The target is a C-type lectin from the Chinese mitten crab, Eriocheir sinensis, possibly just one domain of the protein.

Target sequence: MKWTAVFAVAAALVCLAPAETRADCPPGWDNVNDETEAVLCFHFRRAKATWDATLSYCNALGGILAKLTDTLHQKILRHIGEESEAFWIGGTDLSVEGRWVWVNDGSEIPKGPPHWFLCDNEPQGGSKKNCLCLFPPDFYFHACTCDHLYYGICQL

The starting design, an 85-residue minibinder: MSSEEVAERVLDELDELLGPLASYGIRSNPSDESLAIVIEALVEDERGPSLSSEEIQSIIREFRRRRRRRRRSGSGRSRAAAAAR

Folding the sequences together gives this model.
Amino acid sequence: MKWTAVFAVAAALVCLAPAETRADCPPGWDNVNDETEAVLCFHFRRAKATWDATLSYCNALGGILAKLTDTLHQKILRHIGEESEAFWIGGTDLSVEGRWVWVNDGSEIPKGPPHWFLCDNEPQGGSKKNCLCLFPPDFYFHACTCDHLYYGICQL
Amino acid sequence: MSSEEVAERVLDELDELLGPLASYGIRSNPSDESLAIVIEALVEDERGPSLSSEEIQSIIREFRRRRRRRRRSGSGRSRAAAAAR
Repeated sequence: MKWTAVFAVAAALVCLAPAETRADCPPGWDNVNDETEAVLCFHFRRAKATWDATLSYCNALGGILAKLTDTLHQKILRHIGEESEAFWIGGTDLSVEGRWVWVNDGSEIPKGPPHWFLCDNEPQGGSKKNCLCLFPPDFYFHACTCDHLYYGICQL
Repeated sequence: MSSEEVAERVLDELDELLGPLASYGIRSNPSDESLAIVIEALVEDERGPSLSSEEIQSIIREFRRRRRRRRRSGSGRSRAAAAAR
């Protein structure tokens, strides 16, 4: 009696080369992490522009308009300090009203605490306010009018 | 401050922001439109007079010329076009 043929499925091993890592941030960028953590570089643009212009500015620098998930929001607050101007960050609902996403990757931005300002039930303003900003003095997430001139935050 | 002085400082700042990126492993190849946005932002930082479109284009042209010189003298050979595909 003959043995049944055993088909071995050889999985192709794809060796992904590691992405280039940075030992420090380029000039004009701040490392917001401790020295024991991976380098994470942010650029604080203290000149006013629209949301679209700020997005283009960050992209021209090789970065993104900041995506502040998890603990990054709190780390950024330490670098803003006491500032009277709002900052643009990378959130928008321009594609689908009421559905807030990070523009760089389309991932959804959860509503509610801890990031959104709760006292006026942000996001507010409907189709008039389609861009995400950090608004003084506490720099929570707010829906803001995209044509307003605010500072900006870029991320590498 | 004159517009020429602003333009020179802005060019130096633009070069400082974008010039080192390749040595940090960051690719940036912005369009002229994107560079104009950065230049206008840097002019605002200097609190200088607004620059004309012609002055902005002159800054872009000089920035691109400086970047080409650095790539030839400092970076060694690029393999961009020789690869398969």

The site spans a target helix bearing Y57, A60 and L61, a loop containing C25, P26 and P27, and nearby residues including R45, A47, G62 and L156. The binder meets it with its first two helices and the loop between them. All structures and binding effects here are computed estimates that only experiment could confirm. Every mutation is in the binder, and each design is compared with the incumbent, the best so far.

## Design 1

Is predicted binding preserved, improved or reduced following G25A, S28T and L42A? Sharply reduced, and the model cannot place the binder reliably. In the incumbent, loop residue S28 hydrogen-bonds to the backbone of target A60, while G25 and L42 make no steady contact. Threonine keeps the hydroxyl, but its branch, or the loss of a flexible glycine, may distort the loop.

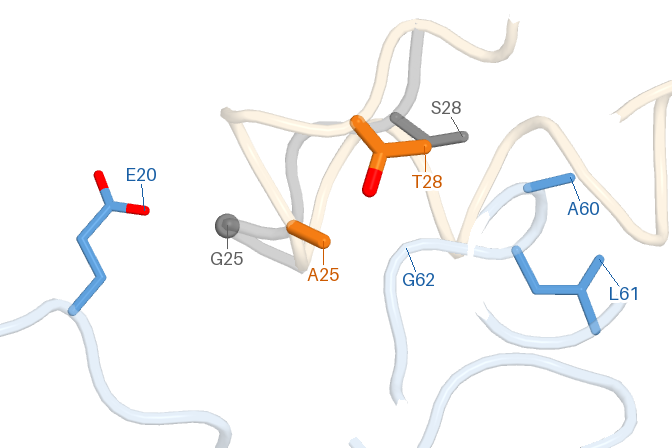
S28T and G25A laid onto the incumbent's pose near target A60, L61 and G62, with old side chains gray, new ones orange and target residues blue. The close-ups each come from a single predicted structure, whose polar contacts are dashed; only those that persist from model to model count as bonds in the text.

## Design 2

Do L21V, S28I and D45Y leave predicted affinity intact? No, it drops steeply, with no dependable pose. L21, in the first helix, rests against target P26 and L61, which the shorter valine may struggle to reach. S28 also loses its hydroxyl, and D45, grazing target R46 and A47, becomes bulky. Any of these could contribute.

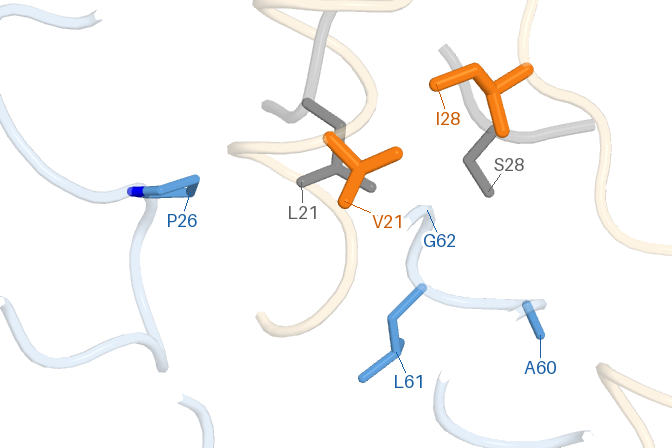
S28I and L21V laid onto the incumbent's pose near target P26, A60, L61 and G62.

## Design 3

L17R, Y24E and L42Y: good idea or bad idea for binding? Bad idea; predicted binding drops, and the pose becomes uncertain. Binder L17 lies against target L61 and Y24 against target C25 and P26, while L42 has no steady partner. Placing charges on these nonpolar surfaces is plausibly costly, since they must shed water with little in return.

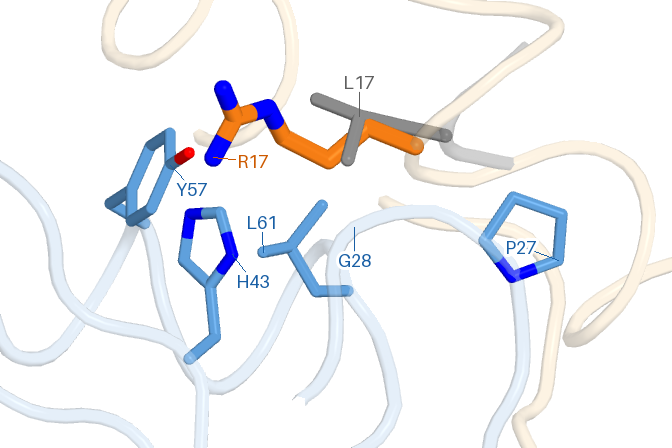
L17R laid onto the incumbent's pose near target P27, H43, Y57 and L61.

## Design 4

Do L21N and I37M preserve, improve or reduce predicted binding? They reduce it greatly, leaving no convincing pose. Asparagine puts a short polar group where leucine meets target P26 and L61. In the second helix, flexible methionine replaces an isoleucine lying against target A53 and Y57. Both could loosen the packing.

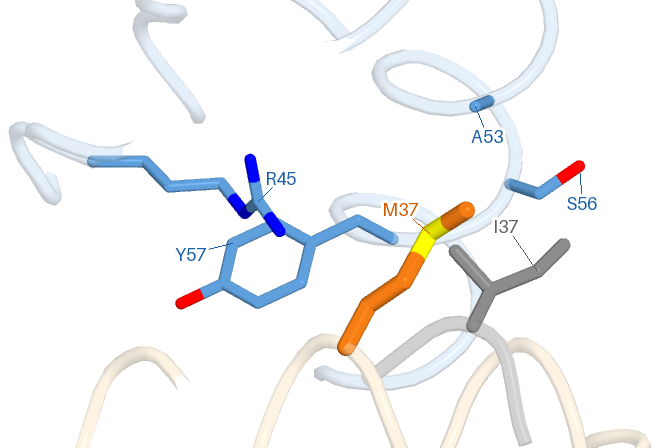
I37M with target R45, A53, S56 and Y57.

## Design 5

Does predicted affinity survive A41G and E44I? No, it drops. Binder A41 touches the ring of target Y57, whereas glycine only brushes target R45. E44 rests on target A47, but isoleucine finds no lasting partner. The second helix thus loses contact at both positions, and glycine may also destabilize it.

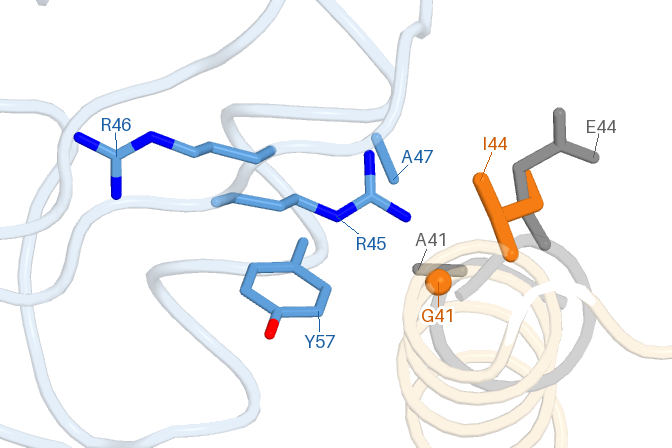
A41G and E44I with target R45, R46, A47 and Y57.

## Design 6

Are L21I, I37L and E44D a good idea for binding? No; predicted binding falls heavily, and no reliable pose emerges. The chemistry hardly changes, but the shapes do: the branch moves at 21, against target P26 and L61, and at 37, against target A53 and Y57. The acid beside target A47 shortens. Hydrophobicity alone seems insufficient here.

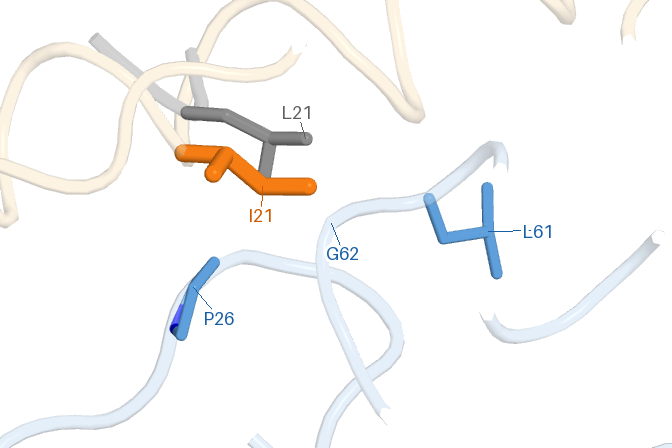
L21I with target P26, L61 and G62.

## Design 7

Is modelled binding preserved, improved or reduced following I26V and V38A? Reduced, and the binder shifts. Loop residue I26 touches target R22, G62 and L156, while valine keeps only L156. V38 sits against target Y57, while alanine merely skims Y57 and A60. Binder S34 gains contact with target A60, but S28 loses its hydrogen bond and I37 leaves target Y57. The smaller side chains probably underfill the interface.

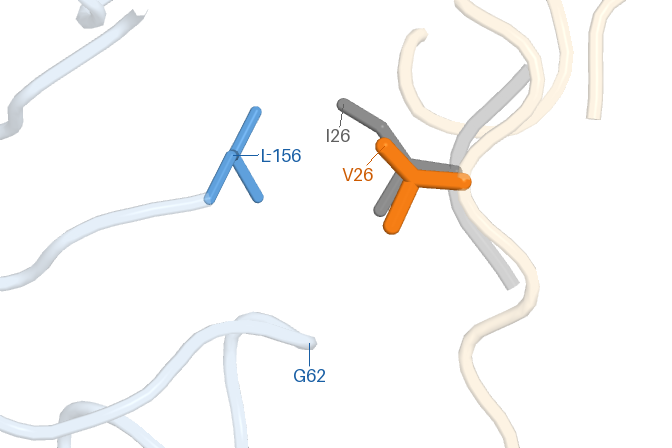
I26V near target G62 and L156, with the old binder laid onto the new pose.

## Design 8

Do S34G, A41L and D45I leave predicted affinity intact? No, it plunges, and the placement is unreliable. All three sit in the second helix, where S34 and D45 only graze the target. Leucine may be too large for alanine's place against target Y57, though a helix-weakening glycine or the lost acid could also matter.

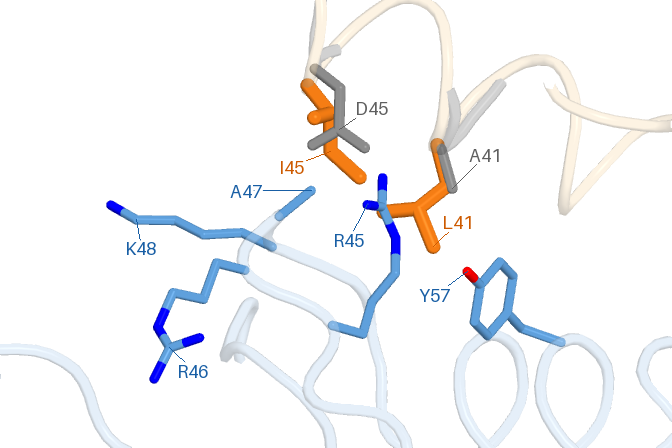
D45I and A41L laid onto the incumbent's pose near target R45, R46, A47 and Y57.

## Design 9

L18K and Y24I: good idea or bad idea? Bad idea; predicted binding is much weaker, with no trustworthy pose. Lysine brings a charge to where L18 meets target L61. Isoleucine removes the ring lying against target C25 and P26, and flat rings often stack well on proline. Either change could unseat the first helix.

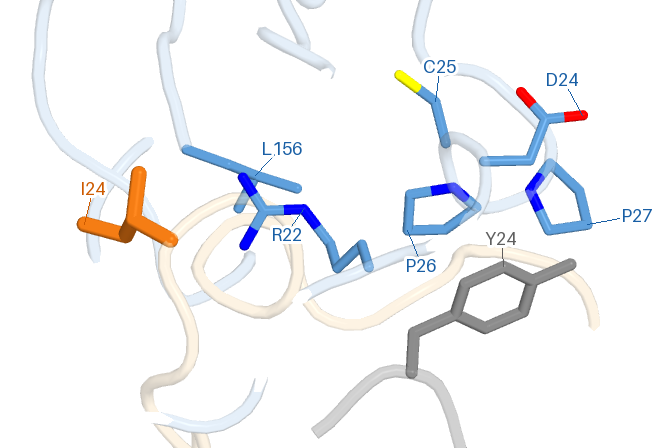
Y24I laid onto the incumbent's pose near target C25, P26 and P27.

## Design 10

Do Y24H, S28P and V38L preserve, improve or reduce predicted binding? They improve it greatly, and this design becomes the incumbent. Where V38 touches only target Y57, leucine spans Y57, A60 and L61, apparently filling the space better. Histidine keeps a ring on target P26 but gives up C25. Proline makes no steady contact and forfeits serine's hydrogen bond to target A60, so that bond is dispensable here; it may instead stiffen the loop.

Elsewhere, binder L21 gains target W29 and L156, and R27 hydrogen-bonds to the backbone of target N59. Binder L18 eases off target L61, I26 leaves target G62, and P30 leaves target A60. The credit belongs to the three mutations jointly.

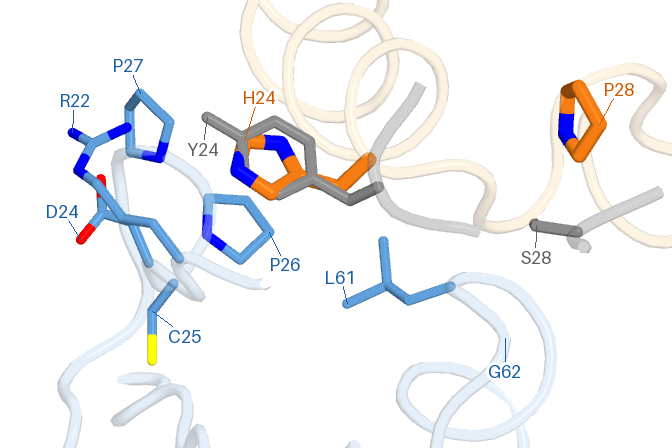
Y24H and S28P with target C25, P26, P27, L61 and G62.

## Design 11

Do D12E and S53A leave predicted affinity intact? Yes, it is about the same, so the incumbent stays. Neither position, in the binder's first and third helices respectively, steadily touches the target before or after. Mild substitutions away from the interface appear to be tolerated.

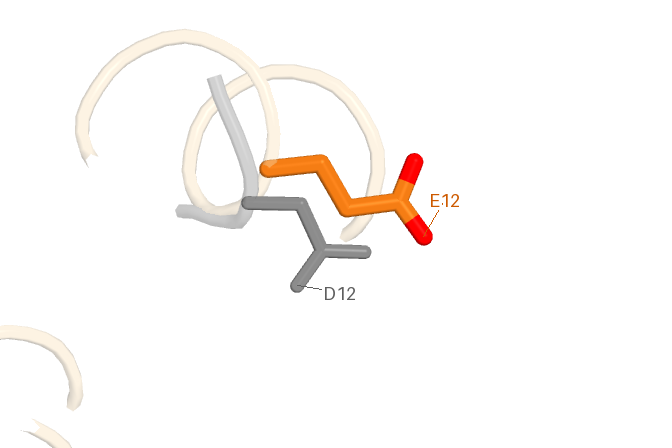
D12E, with no target residue close enough to be drawn.

## Design 12

Are P20W and S34V good or bad for binding? Bad; predicted binding collapses, and the pose is in doubt. Binder P20 fits against target P27, and S34 now rests on target A60. Tryptophan is far larger than proline and valine adds a branch, so crowding is a plausible cause.

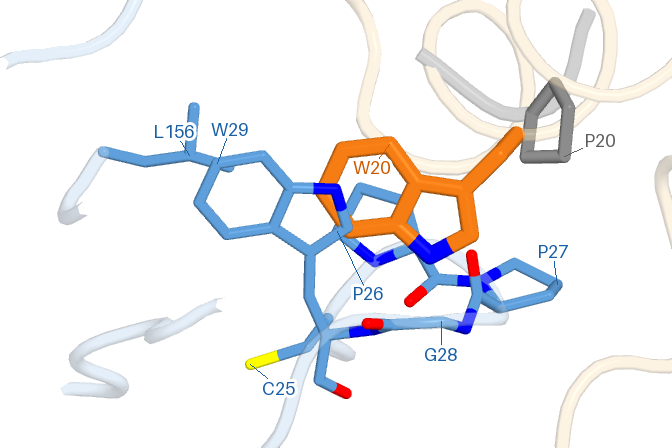
P20W laid onto the incumbent's pose near target P26, P27, G28 and W29.

## Design 13

Is predicted binding preserved, improved or reduced following R27N, L38P and D45N? Severely reduced, with no credible pose. In the incumbent, R27 hydrogen-bonds to the backbone of target N59 and A60 and lies against L61 and G62. Proline at 38 removes the leucine covering target Y57, A60 and L61 and probably disrupts the second helix. Neutralizing binder D45 also removes the charge behind its salt bridge with target R45. The effects cannot be separated here.

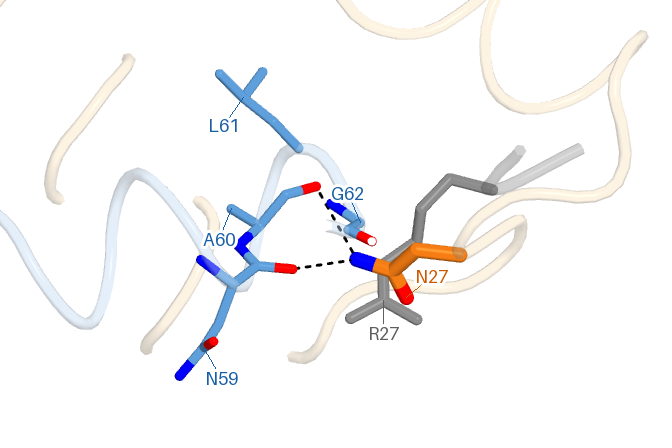
R27N with target N59, A60, L61 and G62.

## Design 14

Does predicted affinity hold with L17F and L18I? No, it drops. L17 touches target Y57 and L61; phenylalanine keeps L61 but trades Y57 for G28 and H43. Position 18 only grazes target L61 either way. Binder I26 regains target G62, but L21 loses target L156 and R27 loses its packing on target L61. The larger ring may nudge its neighbors out of place.

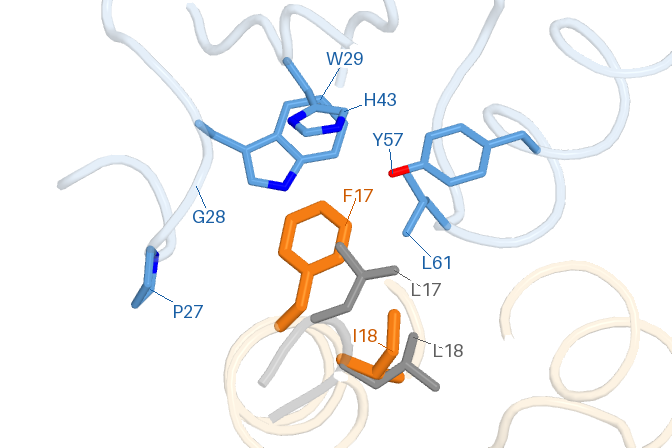
L17F and L18I with target G28, H43, Y57 and L61.

## Design 15

L17M, L21K and I26V: good idea or bad idea? Bad idea; predicted binding falls a long way, and the model settles on no pose. L21 now nestles among target P26, W29, L61 and L156, an unwelcoming setting for lysine's charge. The other mutations alter the side chains on target Y57 and L61 (position 17) and L156 (position 26), and may add to the loss.

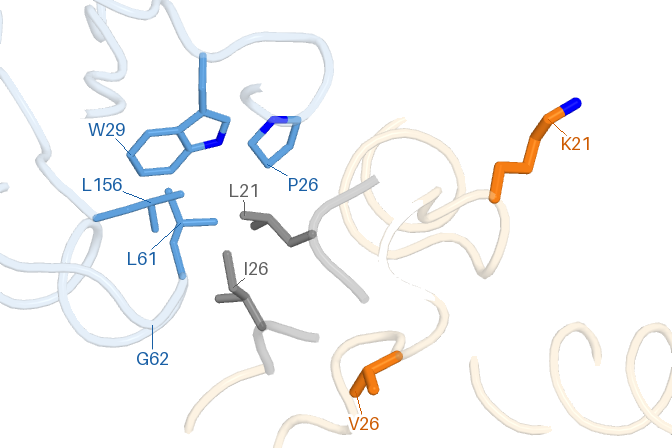
L21K and I26V laid onto the incumbent's pose near target P26, W29, L61 and L156.

## Design 16

Do L17V and L21Q preserve, improve or reduce predicted binding? They reduce it drastically, again without a reliable pose. Valine shortens the reach toward target Y57 and L61, and glutamine puts an amide into the nonpolar patch around target W29. Both leucines touch target L61, so the first helix probably loses much of its hold there.

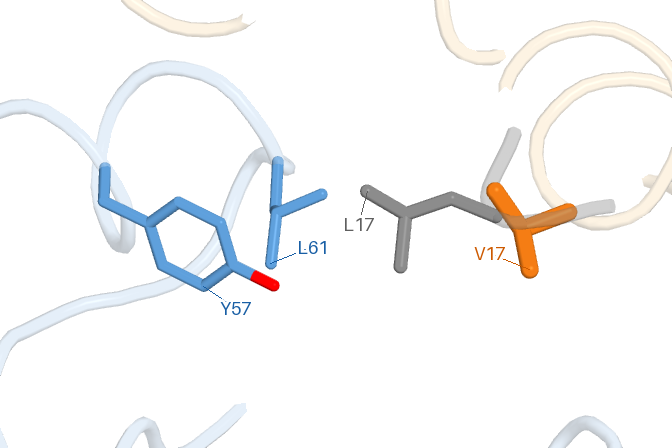
L17V laid onto the incumbent's pose near target Y57 and L61.

## Design 17

Do G19V and R27N leave predicted affinity intact? It actually increases, and this design becomes the incumbent. Arginine hydrogen-bonds to the backbone of target N59 and A60; asparagine bonds to that of A60 and L61 while still resting on L61 and G62. Its compact amide may suit this backbone with less flexibility to lose. Position 19 makes no steady contact before or after, though replacing glycine might firm up the first helix. Neither mutation is tested alone, but the result suggests that design 13 suffers mainly from L38P, D45N or both.

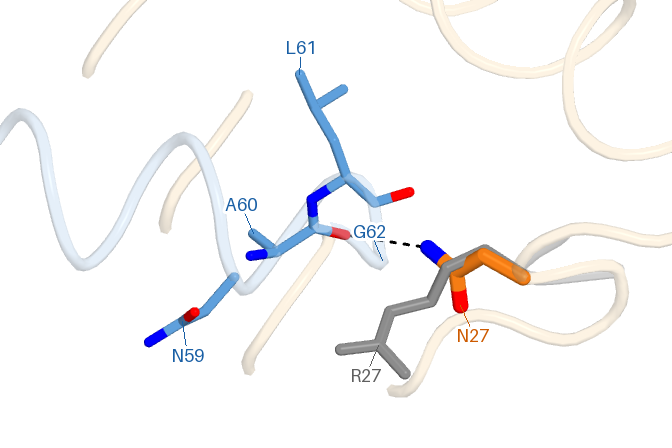
R27N with target N59, A60, L61 and G62.

## What this target wants

The best design overall is design 17, which carries G19V, Y24H, R27N, S28P and V38L. It is predicted to bind far better than the start, with a confidently modelled interface.

Its sequence: MSSEEVAERVLDELDELLVPLASHGINPNPSDESLAILIEALVEDERGPSLSSEEIQSIIREFRRRRRRRRRSGSGRSRAAAAAR

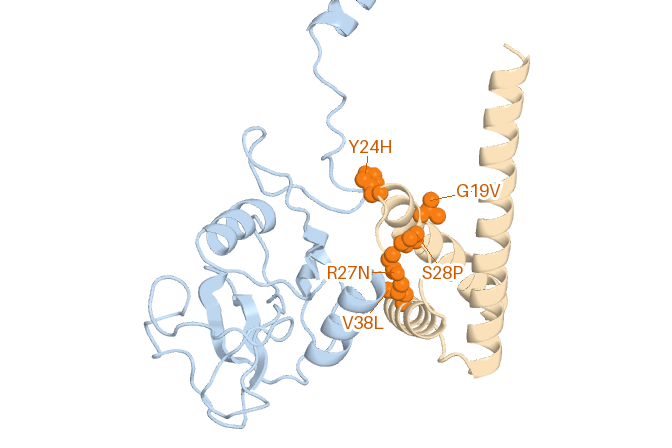
The final complex, with the target pale blue, the binder pale orange and side chains that differ from the start as orange spheres.

Because the mutations come in groups, lessons about single positions are inferences. The predictions favor well-fitted nonpolar side chains around target L61: leucines at binder 17, at 21 (also reaching target P26, W29 and L156) and at 38 (also covering target Y57 and A60). Every design replacing L21 fares far worse, even with isoleucine.

Around this core, they favor binder P20 on target P27, a ring such as H24 on target P26, and I26 on target L156. In the binder's loop, they favor N27 bonding to the backbone of target A60 and L61, followed by proline. Along the second helix, they favor keeping small S34 on target A60, I37 on target S56 and A60, A41 on target Y57, and an acid at 45 paired with target R45.

The changes to avoid, on these predictions, are charged or polar replacements for the core leucines, shrinking 26 or 38, added bulk at 20 or 41, and new glycines or prolines in the second helix.